Engineer: One tyrosine, on a strand of this PqqD family protein from Polyangiaceae, touches both our nanobody's framework and its CDR3 loop.

The target is: MTEPRLPRPNPQVLFTELDDGTGVLLHLDTKFYFTLNAAAVIVWKSLAEPIAEPGVIAERITSLFRVDRETAARDVDSVLREMLEDGLVLPA

The starting nanobody is: QVQLVETGGGLVQPGGSLRLSCTASGFAIRDNSMNWVRQAPGKGLEWLSGISGNNGFTYYVDSVKGRFTISRDNAKNTLYLQMNSLQPDDTAVYFCARIEFTNSNVFRNEPYWGQGTQVTVSS

The predicted pose of the binder on its target:
């Protein structure tokens, strides 16, 4: 039985991280700019890692911000859904 | 109707300086986060610097920090990029953009940029 796989960063999306931990994504195909808060930057960067899983990402959010595990898990799911809808990440 | 017009590019020798201007119409730059991006030959776009609309805080990528200065003149509705100590790697088309940073996890901005202004750093 295979675990659900996370989406992967779209190679046509450029990422720039800012000094304050926020970020900018540029979708080269659609030309839209997307800004990410600090939590969303953690999600984005985690997707490029070999062992990215939703639980690992939620744990990172919990340890870096003052949120409980359930809130972190919902935030991760919401961020991933938004990124999929805008073509920033691709389905596995 | 929103427009952004970049000017001030040109040919400059290494070590030289240029000041780019971006005149906005259709909105007030003082109310918006404004940014400079560039596209070098054969490369994707690179975000360089921004100035926050609400508090005037400035941000820079490491590669330009200390050399480039973003500023604005709200009365002229104009954004500036002062570029010092220019090197050949700074050769690119430079664009200004309205990019809003919010508390939202992901926020989509309008895809606005014009033709930009060419900066060429060469001996």
């Amino acid at each position: 039985m295979t675990e659900p796989r996370l989406p992967r960063p779209n190679p046509q999306v450029l990422f720039t991280e800012l000094d304050d931990g926020t970020g900018v994504l540029l979708h080269l195909d659609t030309k839209f700019y997307f800004t990410l808060n600090a939590a969303a930057v953690i999600v984005w960067k985690s997707l490029a890692e070999p062992i990215a899983e939703p639980g690992v990402i939620a744990e990172r959010i919990t340890s870096l911000f003052r949120v409980d595990r359930e809130t972190a898990a919902r935030d991760v799911d919401s961020v991933l859904r938004e990124m999929l809808e805008d073509g920033l990440v691709l389905p596995a | 109707q929103v427009q952004l017009v970049e000017t001030g590019g040109g040919l400059v020798q290494p070590g030289g300086s240029l000041r780019l201007s971006c005149t906005a119409s259709g909105f007030a730059i003082r109310d918006n986060s404004m940014n400079w991006v560039r596209q070098a030959p054969g490369k994707g776009l690179e975000w360089l610097s921004g100035i926050s609309g609400n508090n005037g805080f400035t941000y820079y990528v490491d590669s330009v920090k200390g050399r480039f200065t973003i500023s604005r003149d709200n009365a002229k509705n104009t954004l500036y990029l002062q570029m010092n100590s220019l090197q050949p790697d700074d050769t690119a088309v430079y664009f200004c953009a309205r990019i809003e940073f919010t508390n939202s996890n992901v926020f989509r901005n309008e895809p606005y940029w014009g033709q930009g202004t060419q900066v060429t750093v060469s001996s």

Analyst: That is target Tyr33. CDR3 makes backbone hydrogen bonds along the target from there to Asn37. Numbering is sequential along each chain, not by an antibody scheme. All structures and outcomes here are computed, not measured.

Engineer: What happens with nanobody Val106 to Ile and Arg108 to Lys?

Analyst: Predicted affinity is about the same, so neither edit is kept. Like valine, Ile106 rests against target Phe34, Leu36, Glu82 and Met83. Lys108 preserves arginine's contacts with target Phe32 and Phe34 and adds a salt bridge to Asp86, while binder Asn109 loses a hydrogen bond.

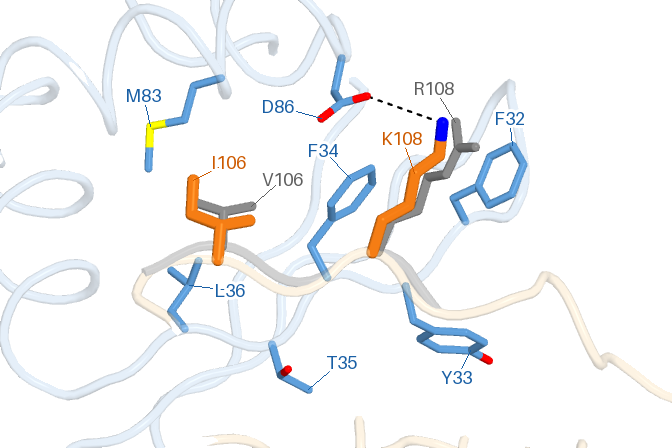
Val106 to Ile and Arg108 to Lys near target Phe34, Met83 and Asp86, with old side chains gray, new ones orange and target residues blue. These views use one predicted model apiece and draw its polar contacts as dashes; a bond that most other predictions lack is treated as absent in the text.

Engineer: And Phe101 to Leu, Val106 to His and Arg108 to Trp?

Analyst: This mutant is far inferior by the score and has no reliable pose. Phe101 originally covers target Leu18, Val24 and Thr35. Shrinking it, or putting polar histidine into the greasy site at 106, may hurt, but the effects cannot be separated.

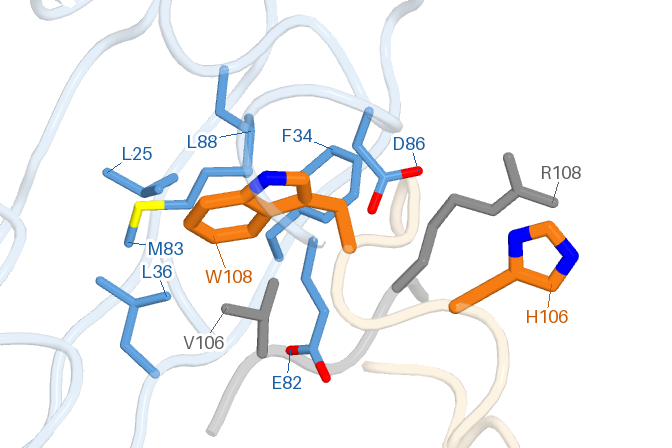
Arg108 to Trp and Val106 to His, overlaid on the earlier pose near target Phe34, Met83 and Asp86.

Engineer: What about Arg108 to Phe with Glu110 to Phe?

Analyst: The pair is predicted to weaken binding greatly, leaving placement uncertain. Glu110 only grazes target Phe32 and Tyr33 beforehand. At 108, a rigid ring may fit less well than a flexible, positive chain near target Asp86.

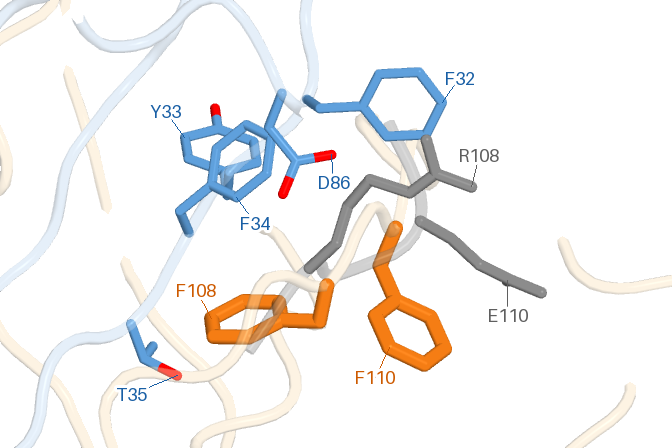
Arg108 to Phe and Glu110 to Phe, overlaid on the earlier pose near target Phe32, Tyr33 and Asp86.

Engineer: Phe101 to Trp, Ser104 to Ala and Phe107 to Tyr?

Analyst: They are about level by the score, so the start remains the working design. The larger ring at 101 additionally reaches target Thr22, and Tyr107 retains the backbone bond to Thr35. Ala104, however, loses serine's hydrogen bond with target Asn37.

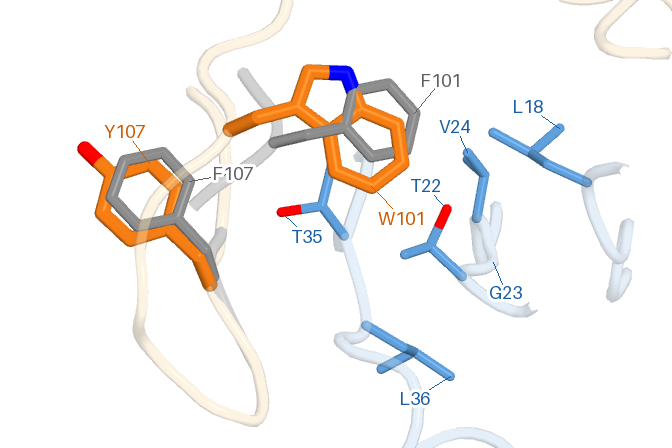
Phe101 to Trp and Phe107 to Tyr beside target Leu18, Thr22 and Thr35.

Engineer: How about Phe101 to Trp with Asn105 to Pro?

Analyst: Predicted binding hardly changes, and neither is adopted. Trp101 again reaches target Thr22. Pro105 keeps the backbone bond to target Asn37 and the Val79 contact, but loses asparagine's additional hydrogen bond. Bonds from binder Glu100, Asn103 and Asn109 also disappear, perhaps offsetting any gain.

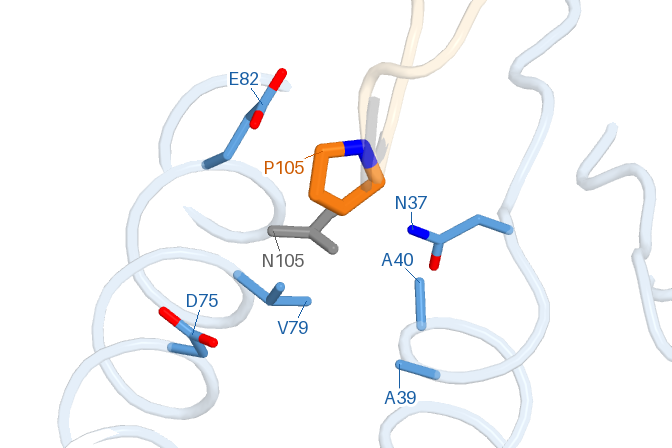
Asn105 to Pro beside target Asn37 and Val79.

Engineer: And just Phe101 to Trp with Phe107 to Tyr?

Analyst: This is predicted to strengthen binding and becomes the working design. Trp101 adds target Thr22 and Gly23 to phenylalanine's contacts, plausibly burying more surface, while Tyr107 holds the same backbone bond. Only Ser104 distinguishes this from the earlier triple mutant, suggesting that alanine there cancels the benefit.

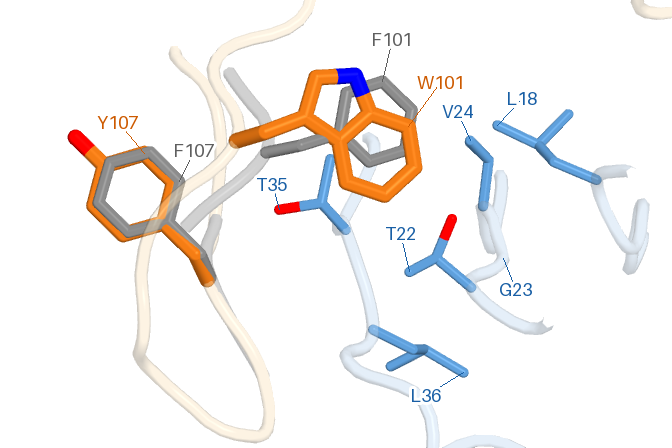
Phe101 to Trp and Phe107 to Tyr beside target Thr22, Gly23 and Thr35.

Engineer: What do Tyr59 to His, Asn105 to Val and Tyr107 to Val do?

Analyst: Predicted affinity is much lower, with no dependable pose. In the working design, CDR2's Tyr59 touches target Leu18, while 105 and 107 bond to target Asn37 and Thr35. Branched valines might distort that pairing, though no edit is isolated.

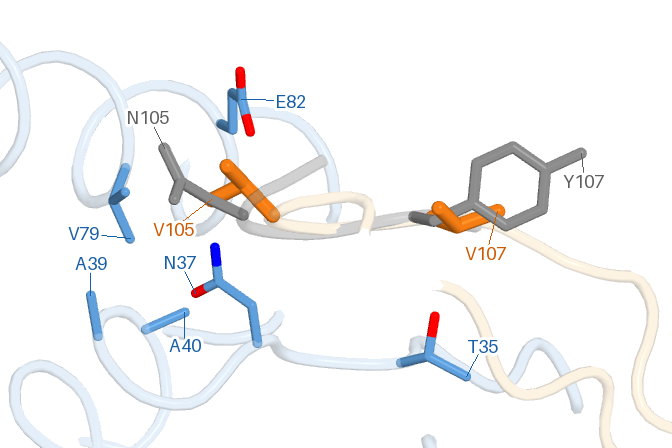
Asn105 to Val and Tyr107 to Val near target Thr35, Asn37 and Val79.

Engineer: Asn105 to Pro with Glu110 to Arg?

Analyst: By the score it is far inferior, and its placement is unresolved. The working design has Asn105 bonded to target Asn37 and Glu110 to Tyr33. Since an earlier mutant tolerates proline, the charge reversal is the likelier cause.

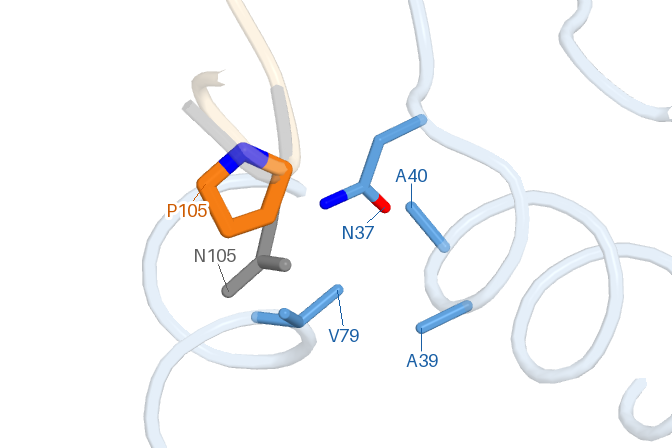
Asn105 to Pro near target Asn37, Ala40 and Val79.

Engineer: What of Trp101 to Ser and Arg108 to Val?

Analyst: They are predicted to weaken binding sharply, and no trustworthy pose emerges. Serine probably cannot cover tryptophan's patch, and valine cannot make the salt bridge that Arg108 now forms with target Asp86.

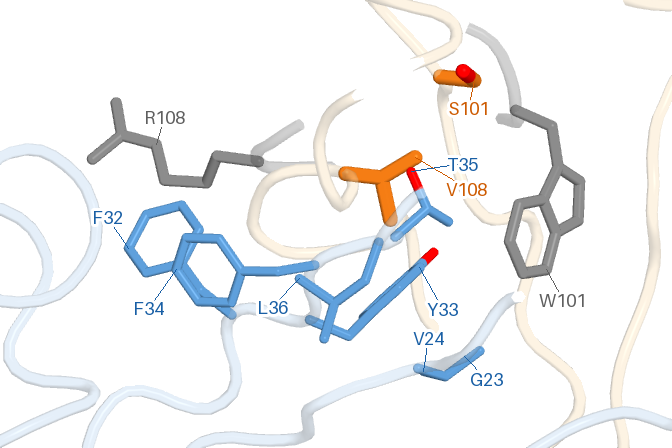
Trp101 to Ser and Arg108 to Val, overlaid on the earlier pose near target Val24, Phe32 and Phe34.

Engineer: Trp101 to Phe with Asn109 to Phe?

Analyst: Predicted affinity is far lower, without a settled pose. The starting design accommodates Phe101, so suspicion falls on 109. Asparagine there pairs backbones with target Tyr33, where a bulky ring may not fit.

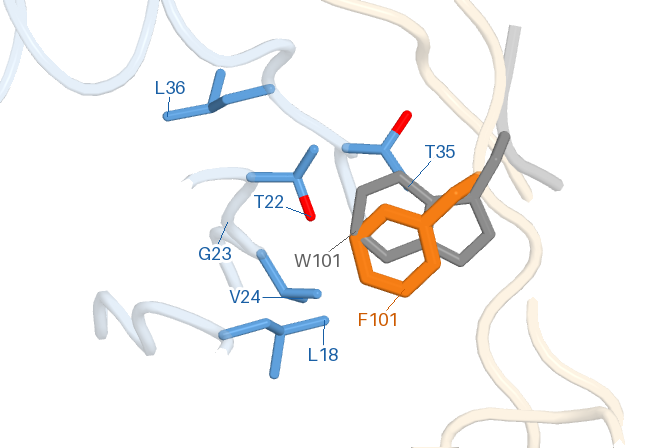
Trp101 to Phe near target Leu18, Val24 and Thr35.

Engineer: How do Ala97 to Trp and Tyr107 to Lys fare?

Analyst: The mutant is inferior by the score. Position 97 still touches target Tyr33, and 107 still bonds to Thr35. But binder Tyr59, Ile99 and Glu100 lose contacts, suggesting that the edits shift their neighbors.

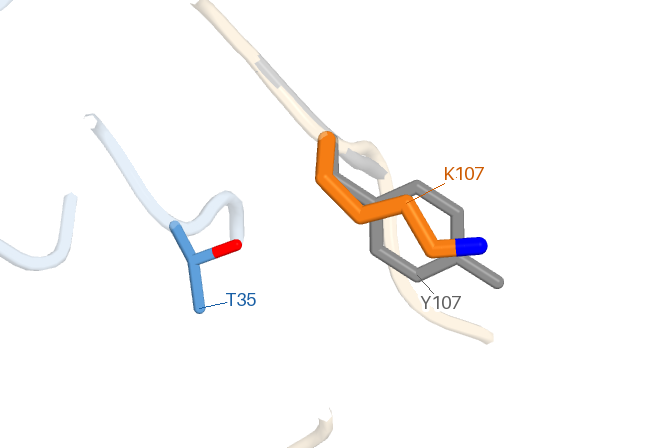
Tyr107 to Lys beside target Thr35.

Engineer: And Trp101 to Gln with Tyr107 to Lys?

Analyst: Binding is predicted to weaken greatly, and the new contacts are uncertain. Polar glutamine seems a poor substitute for a broad ring over target Leu18 and Val24, although Lys107 may contribute.

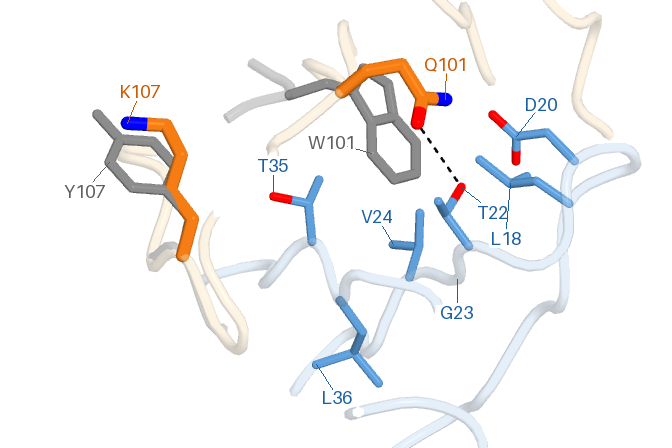
Trp101 to Gln and Tyr107 to Lys near target Leu18, Val24 and Thr35.

Engineer: Tyr59 to Arg and Asn109 to Leu?

Analyst: That pair is far inferior by the score and cannot be placed reliably. The original residues meet target Leu18 and Tyr33 respectively. Either losing the aromatic contact or disturbing the backbone pairing could be responsible.

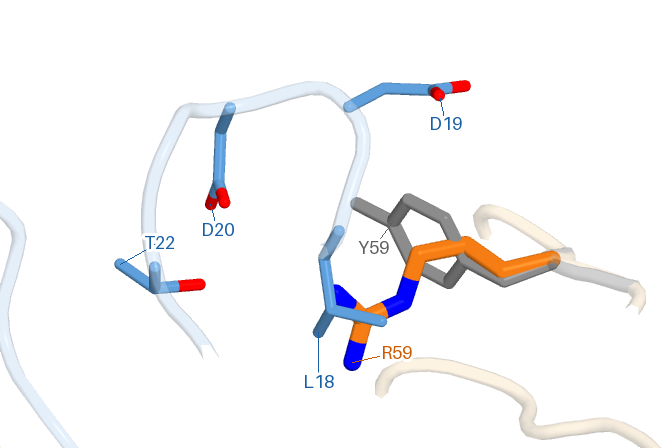
Tyr59 to Arg, overlaid on the earlier pose near target Leu18 and Asp19.

Engineer: What about Val106 to Lys and Pro111 to Val?

Analyst: Predicted affinity is much lower, with no convincing pose. Lysine would bring charge to where valine meets target Phe34, Leu36 and Met83. Replacing Pro111, which lies against target Lys31 and Phe32, may also loosen the loop.

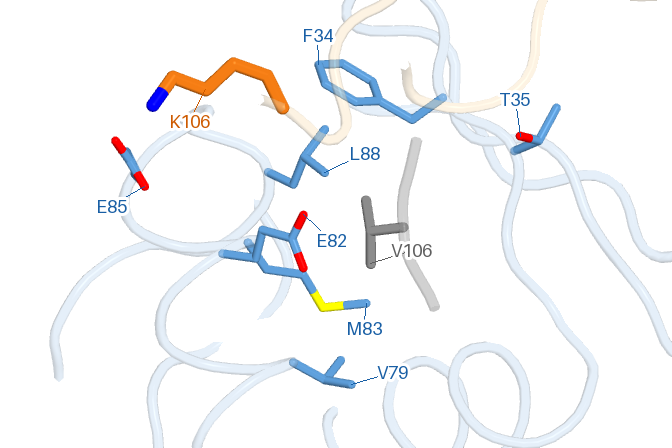
Val106 to Lys, overlaid on the earlier pose near target Phe34, Glu82 and Met83.

Engineer: Asn105 to Pro with Val106 to Ile?

Analyst: This mutant is superior by the score, and both edits join the working design. Pro105 keeps the backbone bond to target Asn37 and the Val79 contact, while the larger Ile106 adds target Glu82 to valine's contacts. Each edit also appears in a neutral mutant, so the gain may depend on their combination or surroundings.

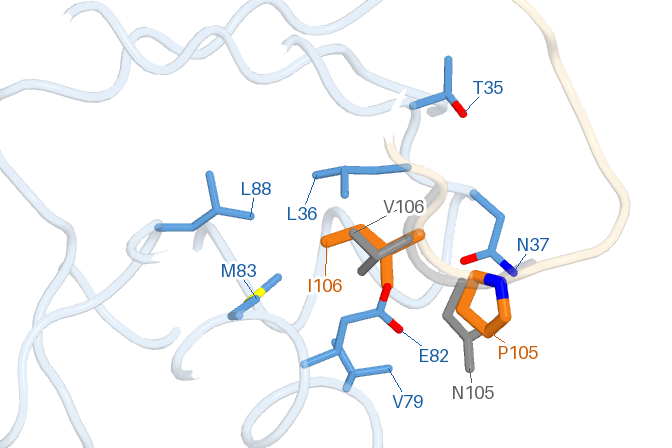
Val106 to Ile and Asn105 to Pro beside target Asn37, Val79 and Glu82.

Engineer: What happens with Trp101 to Phe, Pro105 to Ala and Tyr107 to Phe?

Analyst: They are predicted to weaken binding greatly. The backbone bonds survive, but 101 loses target Thr22 and 105 loses Val79. Binder Ile106 picks up that valine, apparently without making up for the smaller side chains.

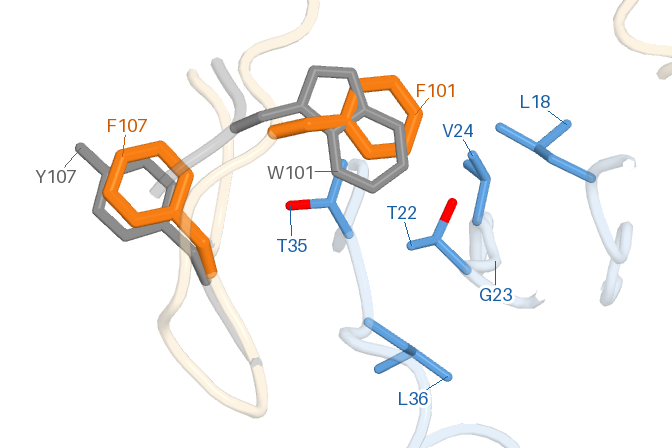
Trp101 to Phe and Tyr107 to Phe beside target Thr22, Val24 and Thr35.

Engineer: And Ala97 to Ile, Asn103 to Asp and Pro105 to Leu?

Analyst: Predicted affinity is higher, and all three are kept. Ile97 settles against target Tyr33, which alanine only brushes. Leu105 retains the bond to target Asn37 and contacts Asp75 instead of Val79. Position 103 goes from no steady contact to grazing target Asn37. Better packing is plausible, but no single edit can take the credit.

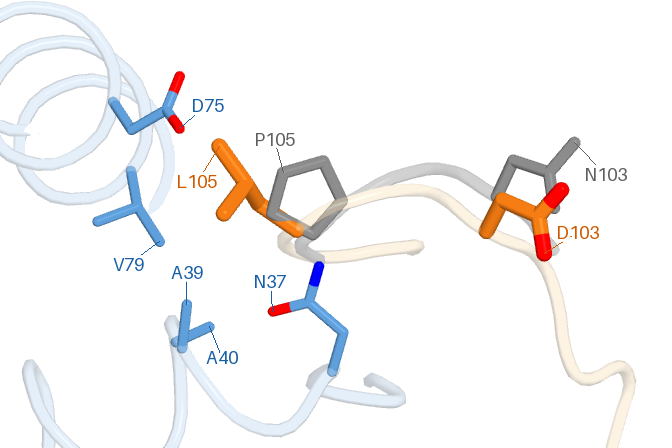
Pro105 to Leu and Asn103 to Asp near target Asn37, Asp75 and Val79.

Engineer: Which design is best overall?

Analyst: That one, carrying Ile97, Trp101, Asp103, Leu105, Ile106 and Tyr107. It is far superior to the start by the score, with moderate confidence in its predicted interface.

Its sequence is: QVQLVETGGGLVQPGGSLRLSCTASGFAIRDNSMNWVRQAPGKGLEWLSGISGNNGFTYYVDSVKGRFTISRDNAKNTLYLQMNSLQPDDTAVYFCIRIEWTDSLIYRNEPYWGQGTQVTVSS

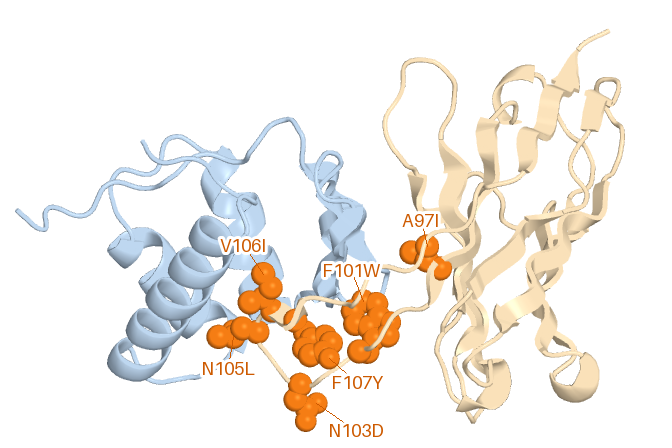
The final complex, with the target pale blue, the binder pale orange and side chains that differ from the start as orange spheres.

Engineer: So what does this target want from a binder?

Analyst: The predictions favor a CDR3 whose backbone at 105, 107 and 109 pairs with target Asn37, Thr35 and Tyr33. Around that, they favor a broad aromatic at 101, as tryptophan together with Tyr107, and aliphatic side chains at 97 and 106, against target Tyr33 and the Phe34, Leu36 and Met83 patch respectively. Position 105 accepts proline or leucine in suitable combinations, and a long, positive residue at 108 suits target Phe32, Phe34 and Asp86.

They also favor keeping binder Tyr59, Ser104, Asn109, Glu110 and Pro111. Avoid small or polar residues at 101, polar or charged ones at 106, lysine or valine at 107, and hydrophobic replacements at 108 or 109, remembering that these warnings come from combined edits.